A helical minibinder against a DUF2383 domain-containing protein

The target was a DUF2383 domain-containing protein from a Gammaproteobacteria bacterium, and the sequence used may represent a single domain of it.

Target sequence: MDTDMNWQEITDKLLKREWSAVETYQQVLHKAREELARNAEFQELATILSDHQQAASQLEARMQQPERRADGCFGGWGTWSKVVMGAASIFGDRVVLRALKAGEESGSKRYQEVLEATTAMPAELKPLFLDQLAKQQAHIRALDGLISRRLDLPIEPGT

The site lay mainly on the target's helices and took in short stretches of loop. It was engaged by a 90-residue minibinder through two helices of its own.

Starting binder sequence: SKTPEERAELIKERAKIIKKANKLEDDIIDREARKILKFIDDFVDSGGGGDAREKAIEKLDKMFPSFEDIVEALIRFMDSLYEALNKLIN

Co-folded model of the target and the binder:
């Protein structure tokens, strides 16, 4: 009886979050590339971007008619990259890392709640959602590590 | 005890309700993100520095978890709505 939870709609919402994450990490890394291209911290963020790109690709492959927008406005998440980039421009790396972590925590909670849903899940989605939950939890740990190291680094000149 | 025609109409009404709820969810997420963006823009407009900057960082650190709490509440609401609507059709 029950595909009534509309697993296509759930997948579409997850896809829109992943597209927003991809845009956000792309913008953060683009800004940092000229200054930190060989930095281990840059490589950690690039790995996280790659994970979100892979997640978006895998979710999109499971959509019958994936929705796309030319400008990167992705449902309710279209403003998030502006929040992160605004924080980066004004408050620096520490606040940016916390904003990125908040996004990962929100995404982790969404994957966790989807996996806990009582409606029968299509068999092909469960391994994907488990993998994405594990990856987002790893992203949270990586971002925590970056935040901790930033607390010990010199503050930008001109503060 | 429901006829096929009655069930089809209920499924159609469920789709309308879910569509409205999805739009409301999107609007709330965007609105709450824009509150954070407005706070950032207002700090820039104030020309803040020194102590004002550190206080702004502290407030942003509280605003991000608050945004997460709202998103989590929306997820729980949407899950409850789906479950209630499916029970009415069955």
């Amino acid at each position: 009886m029950d595909t009534d939870m509309n697993w296509q709609e759930i997948t579409d919402k997850l896809l829109k979050r992943e597209w927003s994450a991809v845009e956000t990490y792309q913008q953060v890394l683009h800004k940092a590339r000229e200054e930190l291209a060989r930095n281990a911290e840059f490589q950690e963020l690039a790995t996280i971007l790659s994970d979100h790109q892979q997640a978006a690709s895998q979710l999109e492959a499971r959509m019958q008619q994936p929705e796309r927008r030319a400008d990167g406005c992705f449902g309710g998440w279209g403003t998030w990259s502006k929040v992160v980039m605004g924080a980066a421009s004004i408050f620096g790396d520490r606040v940016v890392l916390r904003a990125l972590k908040a996004g990962e925590e929100s995404g982790s909670k969404r994957y966790q709640e989807v996996l806990e849903a009582t409606t029968a899940m299509p068999a092909e989605l469960k391994p994907l959602f488990l993998d994405q939950l594990a990856k987002q939890q790893a992203h949270i740990r990586a971002l925590d590590g970056l935040i901790s190291r930033r607390l010990d680094l010199p503050i930008e000149p001109g503060t | 005890s429901k006829t096929p025609e009655e069930r089809a109409e209920l499924i159609k009404e469920r789709a309308k309700i879910i569509k409205k709820a999805n739009k409301l969810e999107d609007d709330i997420i965007d609105r709450e993100a824009r509150k954070i963006l407005k706070f950032i823009d207002d700090f820039v407009d104030s020309g803040g520095g020194g102590d004002a900057r550190e206080k702004a960082i502290e407030k942003l650190d509280k605003m991000f978890p608050s945004f997460e709490d709202i998103v989590e509440a929306l997820i729980r609401f949407m899950d409850s709505l789906y479950e209630a609507l499916n029970k009415l059709i069955n």

On the target, W77, W80, V83, A87, I90, F91 and V95 formed a nonpolar surface, accompanied by the charged residues E9, K13, R98, K109, R110 and E113. The binder's first helix ran from target E9 and K13, past the loop at G75 and G76, to I90 and F91. Its second helix returned from target F91, across the tryptophans, to R110 and E113.

All structures and binding effects described here were predicted by computation, and none was measured in a laboratory. In each round, a script made one or more substitutions in the running best, which at the outset was the starting design.

1. The first round combined E to L at position 25, F to N at position 67, D to N at position 79 and N to Q at position 90. The variant was predicted to bind the target far less tightly than the running best. Binder E25 had formed a salt bridge with target K13, and binder D79 one with target R110, although it also lay near the like charge of E113. Binder F67 had rested against target W77 and W80, while the terminal N90 had no lasting contact. The variant could not be placed reliably on the target, so its contacts were unknown. Losing charge pairs together with an aromatic contact was a plausible cause, but no single substitution could be blamed, and none was kept.

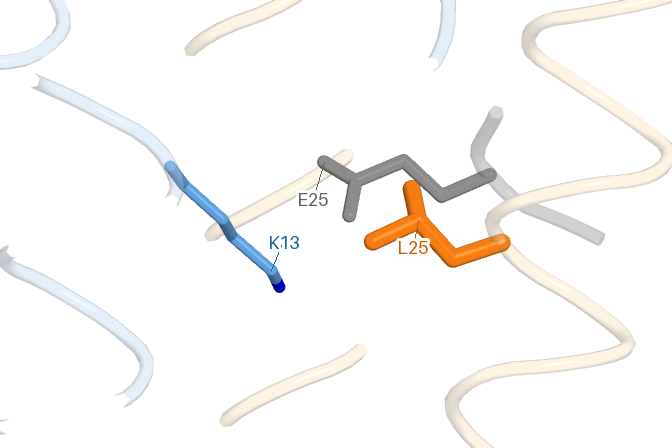
E to L at position 25 is shown near target K13, with the variant laid onto the earlier design's pose, the old side chain in gray, the new one in orange and the target residue in blue. The close-ups each come from a single predicted structure, whose polar contacts are dashed; a bond that most other predictions lack is treated as absent in the text.

2. Y to T at position 82 was evaluated next, and the result was a looser predicted binder than the running best. The tyrosine, on the binder's second helix, had only grazed target M5, E9 and K13, and threonine made no consistent contact. Elsewhere, binder F64 gained contact with target V95, and binder E72 was no longer close to the like charge of target E113. Neither shift accounted for a loss. The large ring may have covered the edge of the site more usefully than its light contacts suggested, and it was retained.

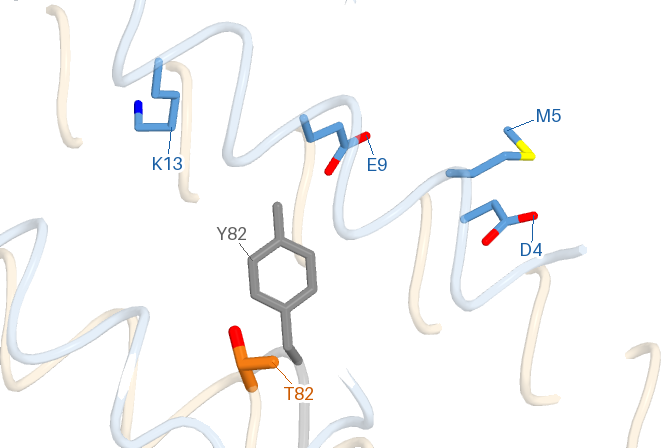
Y to T at position 82 is shown with target D4, M5, E9 and K13.

3. With I to S at position 40, predicted binding appeared greatly diminished. The isoleucine had projected from the first helix onto target G86, A87 and F91, whereas the serine variant gave no dependable model of the complex. Glycine and alanine leave room on a helix surface for a partner's bulky side chain. A small, polar serine probably could neither fill that space nor shield the adjacent ring from water. Isoleucine stayed.

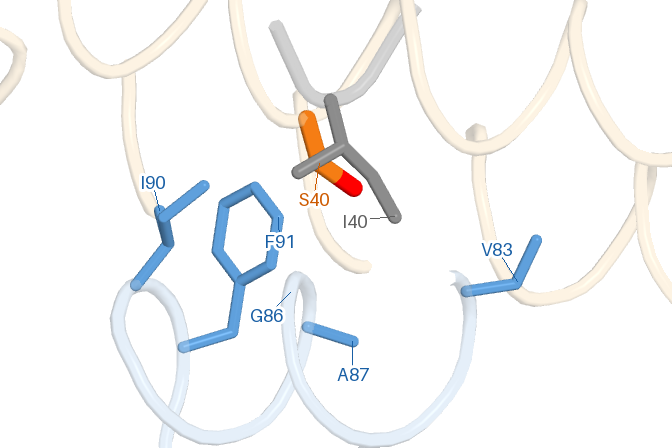
I to S at position 40 is shown with target V83, G86, A87, I90 and F91.

4. This round brought together R to Y at position 14, A to L at position 33, L to Y at position 37 and R to Y at position 76. The variant was expected to bind much less tightly than the running best. Binder A33 had sat against target T79, and binder L37 against target K82 and V83. Binder R76 had paired with target E113, and binder R14 had no regular partner. The variant's position on the target was too uncertain to reveal new contacts. Crowding by larger side chains at positions 33 and 37, or loss of the salt bridge, might have been responsible, but these effects could not be separated. The whole set was dropped.

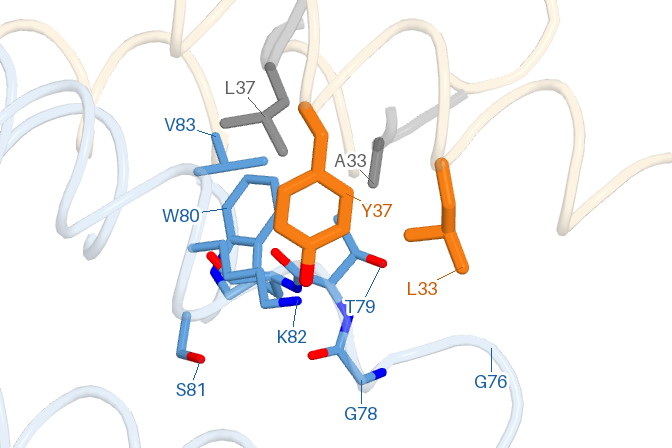
L to Y at position 37 and A to L at position 33 are shown with target G76 and G78 through V83, with the variant laid onto the earlier design's pose.

5. The substitution under evaluation was D to A at position 30, which gave about as tight a predicted binder as the running best. The aspartate, on the first helix, had formed a hydrogen bond to target T79. With alanine, the model instead showed a hydrogen bond between the backbone at this position and that of target G76. The original bond therefore seemed dispensable or replaceable, but with no gain the running best kept D30.

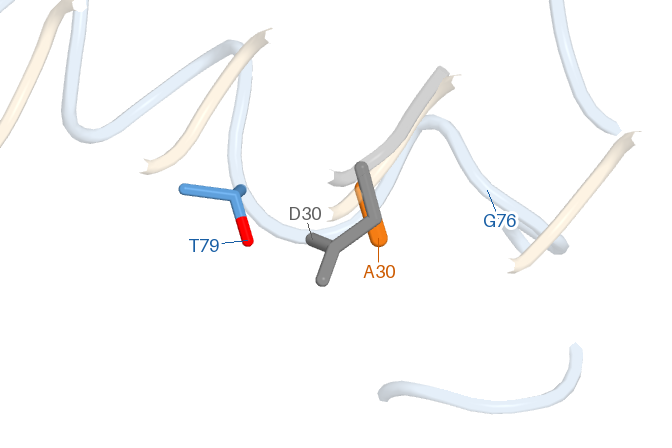
D to A at position 30 is shown with target G76 and T79.

6. In the presence of F to L at position 43, computed binding was diminished. The phenylalanine, late in the first helix, had spanned target I90 and F91, while leucine reached only F91. Nearby, binder I40 exchanged its contact with target F91 for one with I90. Since leucine is also nonpolar, the loss suggested that the breadth and shape of the ring mattered here. F43 was retained.

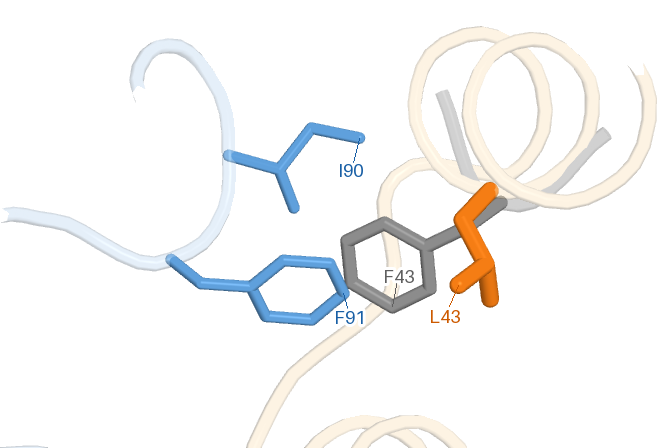
F to L at position 43 is shown with target I90 and F91.

7. The variant carrying I to T at position 29 was predicted to bind far less tightly than the running best. The isoleucine, on the first helix, had lain against G76 and W77 in the target's loop, and no trustworthy binding arrangement emerged for its replacement. Threonine branches at the same carbon as isoleucine but is shorter and carries a hydroxyl group. The likely cost was a loss of nonpolar surface against the tryptophan, perhaps with a penalty for burying the hydroxyl. The substitution was discarded.

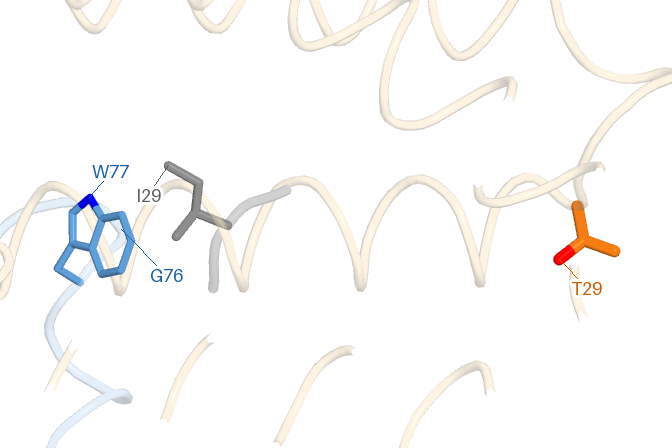
I to T at position 29 is shown with target G76 and W77, with the variant laid onto the earlier design's pose.

8. Evaluation of N to K at position 86 yielded a binder modelled to be about as tight as the running best. Near the end of the second helix, the asparagine had brushed target D2, and lysine made similarly glancing contact with target D2, T3 and T119. No salt bridge appeared despite the nearby acid, so the new charge probably remained mostly in water. N86 stayed in place.

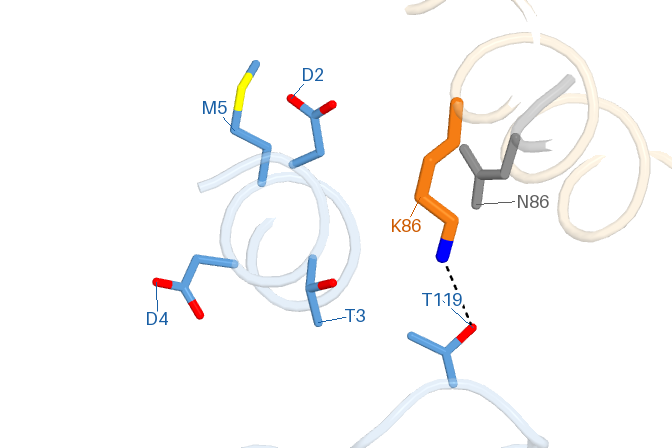
N to K at position 86 is shown with target D2, T3, D4, M5 and T119.

9. With R to Q at position 14, predicted binding appeared greatly enhanced. The arginine, on the first helix, had made no persistent contact, and glutamine only skimmed target M1. Farther along that helix, binder N22 came against target K13, binder E25 formed a salt bridge with target R110, and binder A33 met target W80. Packing was lost between binder D26 and target G76 and between binder F64 and target V83, and binder E72 was no longer near target E113. The interface may have settled differently, but the contacts at position 14 did not explain so large a gain. The Q14 variant became the running best.

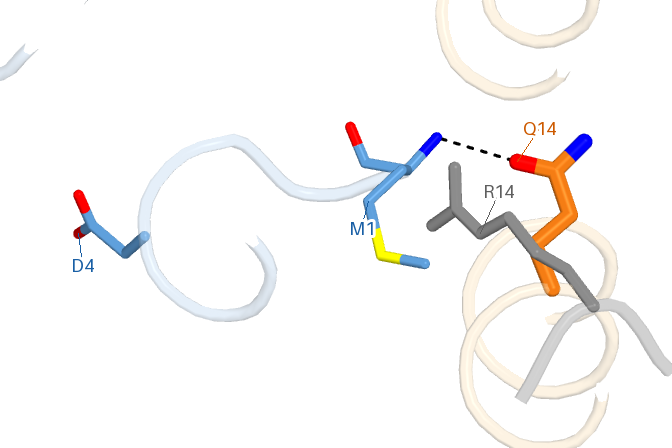
R to Q at position 14 is shown with target M1 and D4.

10. The variant with L to I at position 60 was expected to bind less tightly than the running best. Both side chains reached target F91 from the second helix. Elsewhere, the salt bridge to target R110 passed from binder E25 to D79, and binder V71 lost contact with target S106. Because the two residues are isomers, shape was the likelier cause than size: isoleucine branches closer to the backbone and may have fitted less well beside the ring. L60 was kept.

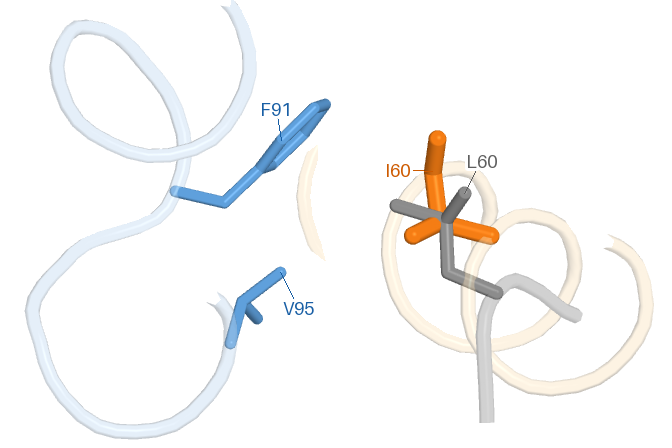
L to I at position 60 is shown with target F91 and V95.

11. E to F at position 68 was evaluated, and the result was a tighter predicted binder than the running best. The glutamate, midway along the second helix, had touched target A102 and E105, placing its charge near another acid. Phenylalanine lay against target W77, W80, A102, G103 and S106. It probably relieved the repulsion while occupying space left by small residues beside the tryptophans. Binder D26, D79 and Y82 also gained interactions with target G76, R110 and E9, respectively, while those gained by binder N22, E25 and A33 in round 9 disappeared. F68 was carried forward together with Q14.

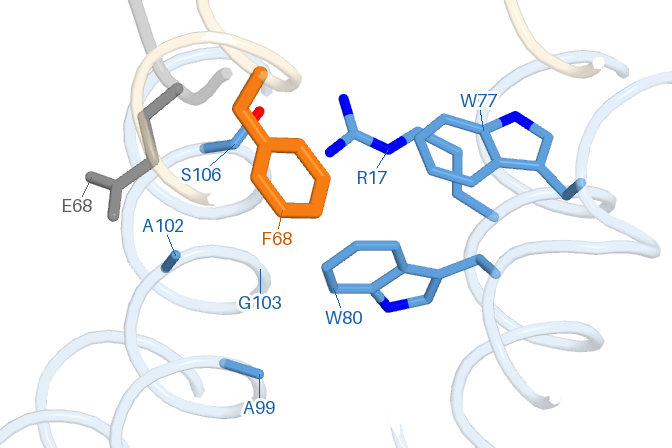
E to F at position 68 is shown with target R17, W77, W80, A99, A102, G103 and S106.

12. In the presence of N to D at position 22, modelled binding appeared essentially unaffected. The asparagine, on the first helix, had formed a hydrogen bond to target K13. Aspartate made a salt bridge with that lysine but also brought a negative charge close to target E9. Attraction and repulsion may have roughly cancelled on this mixed patch, and N22 remained.

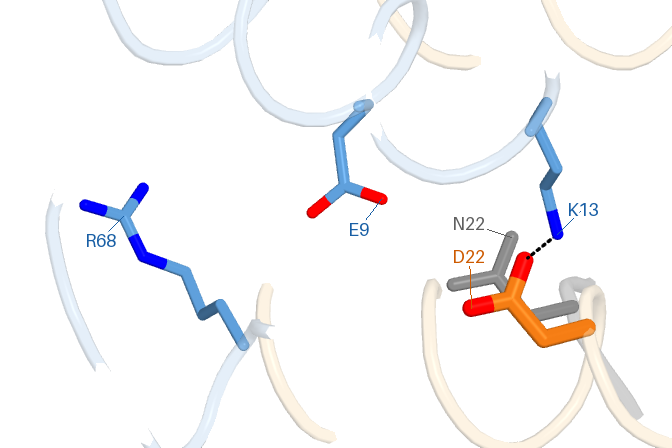
N to D at position 22 is shown with target E9, K13 and R68.

13. The variant bearing A to D at position 52 was predicted to bind about as well as the running best. This position lay near the beginning of the second helix, where neither residue engaged the target. The added charge presumably had no partner across the interface, and the substitution was not adopted.

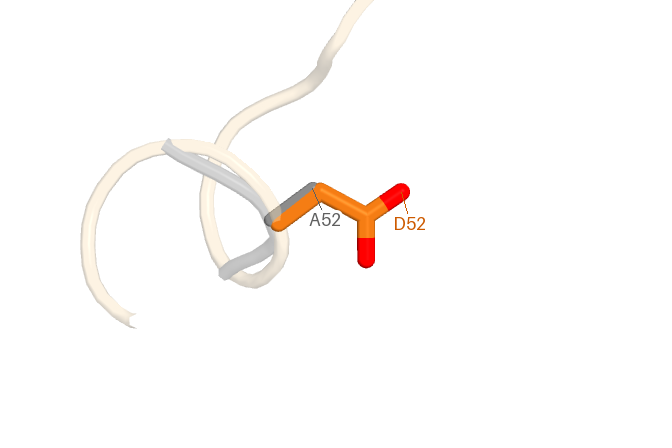
A to D at position 52 is shown, with no target residue close enough to be drawn.

14. D to E at position 51 was evaluated and gave a binder computed to be about as tight as the running best. The substitution lengthened an acidic side chain early in the second helix, and neither form maintained contact with the target. Little change was consistent with a conservative exchange outside the interface. The running best kept D51.

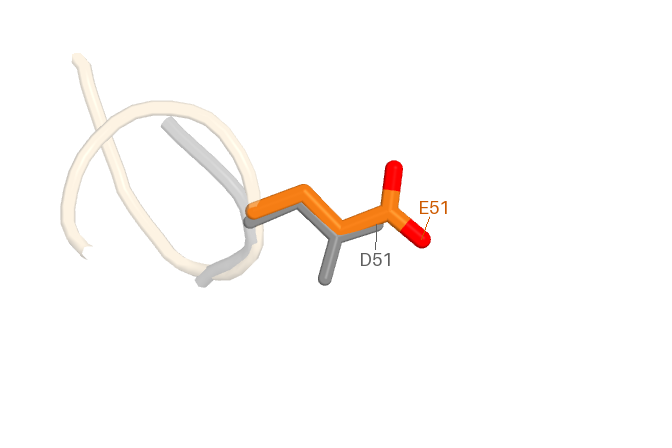
D to E at position 51 is shown, with no target residue near enough to appear.

15. With Q to R at position 14, V to K at position 44, D to E at position 51 and I to D at position 75, predicted binding appeared enhanced. Binder Q14 had by then no stable contact, whereas the restored arginine lay against target M5 and formed a hydrogen bond to N6. Binder K44 preserved the valine's contact with target I90, and binder E51 stayed clear of the target. On the second helix, I75 had leaned against target R110. Aspartate kept that contact and added salt bridges to target R17 and R110, although it also approached the like charge of target E113. These charge pairs and the arginine's new contacts were plausible contributors, but only E51 had been tested alone in this background, with little effect. The substitutions were all carried forward.

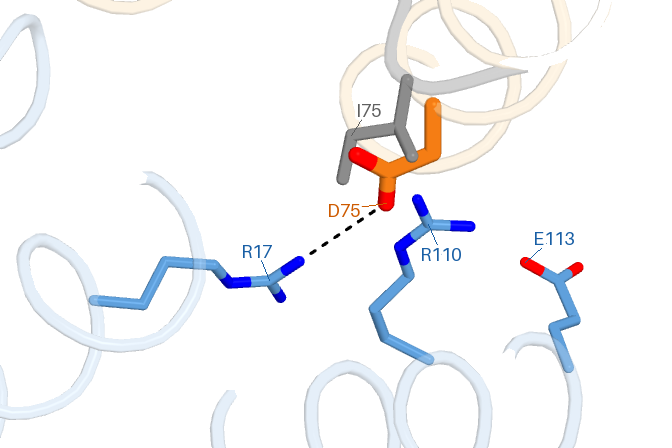
I to D at position 75 is shown with target R17, R110 and E113.

The design from round 15 was the best overall. Its complex was modelled with confidence, and it was predicted to bind far more tightly than the starting design. It differed from the start by V to K at position 44, D to E at position 51, E to F at position 68 and I to D at position 75, position 14 having returned to arginine.

Final binder sequence: SKTPEERAELIKERAKIIKKANKLEDDIIDREARKILKFIDDFKDSGGGGEAREKAIEKLDKMFPSFFDIVEALDRFMDSLYEALNKLIN

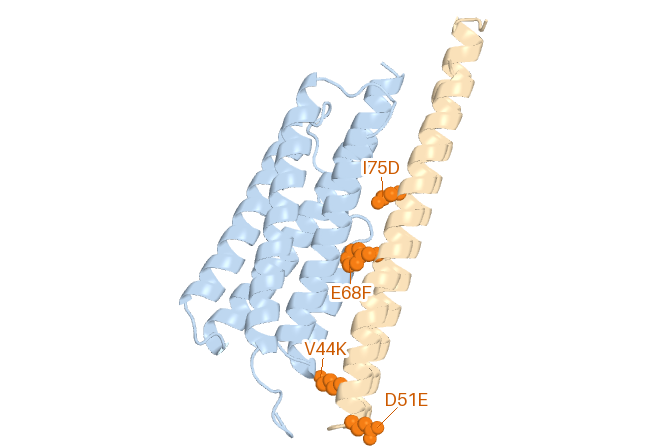
The whole final complex is shown with the target in pale blue, the binder in pale orange and the side chains that differ from the start as orange spheres.

Taken together, the predictions favored a binder with a closely fitted nonpolar face. Its most sensitive positions among those tested singly were I29, against target G76 and W77, and I40, against target G86, A87 and F91. Around target F91, phenylalanine was preferred to leucine at binder position 43, and leucine to isoleucine at position 60. An aromatic ring was preferred to an acid at position 68, where it joined binder F67 against target W77 and W80, and tyrosine was preferred to threonine at position 82.

Around this core, the best model paired binder E25, D61, E72 and D79 with target K13, R98, K109 and R110, respectively, and binder D75 with target R17 and R110, although none of these acids was tested in isolation. Binder positions 22, 30, 51, 52 and 86 tolerated the substitutions tried, while position 14 showed no settled preference, since both removing and restoring its arginine accompanied predicted gains. The predictions argued against small polar residues at positions 29 and 40, against smaller side chains at 43 and 82, and against treating nonpolar residues as interchangeable near target F91. More tentatively, because the evidence came from combined substitutions, they also disfavored adding bulk at positions 33 and 37 or removing F67 and the existing salt bridges.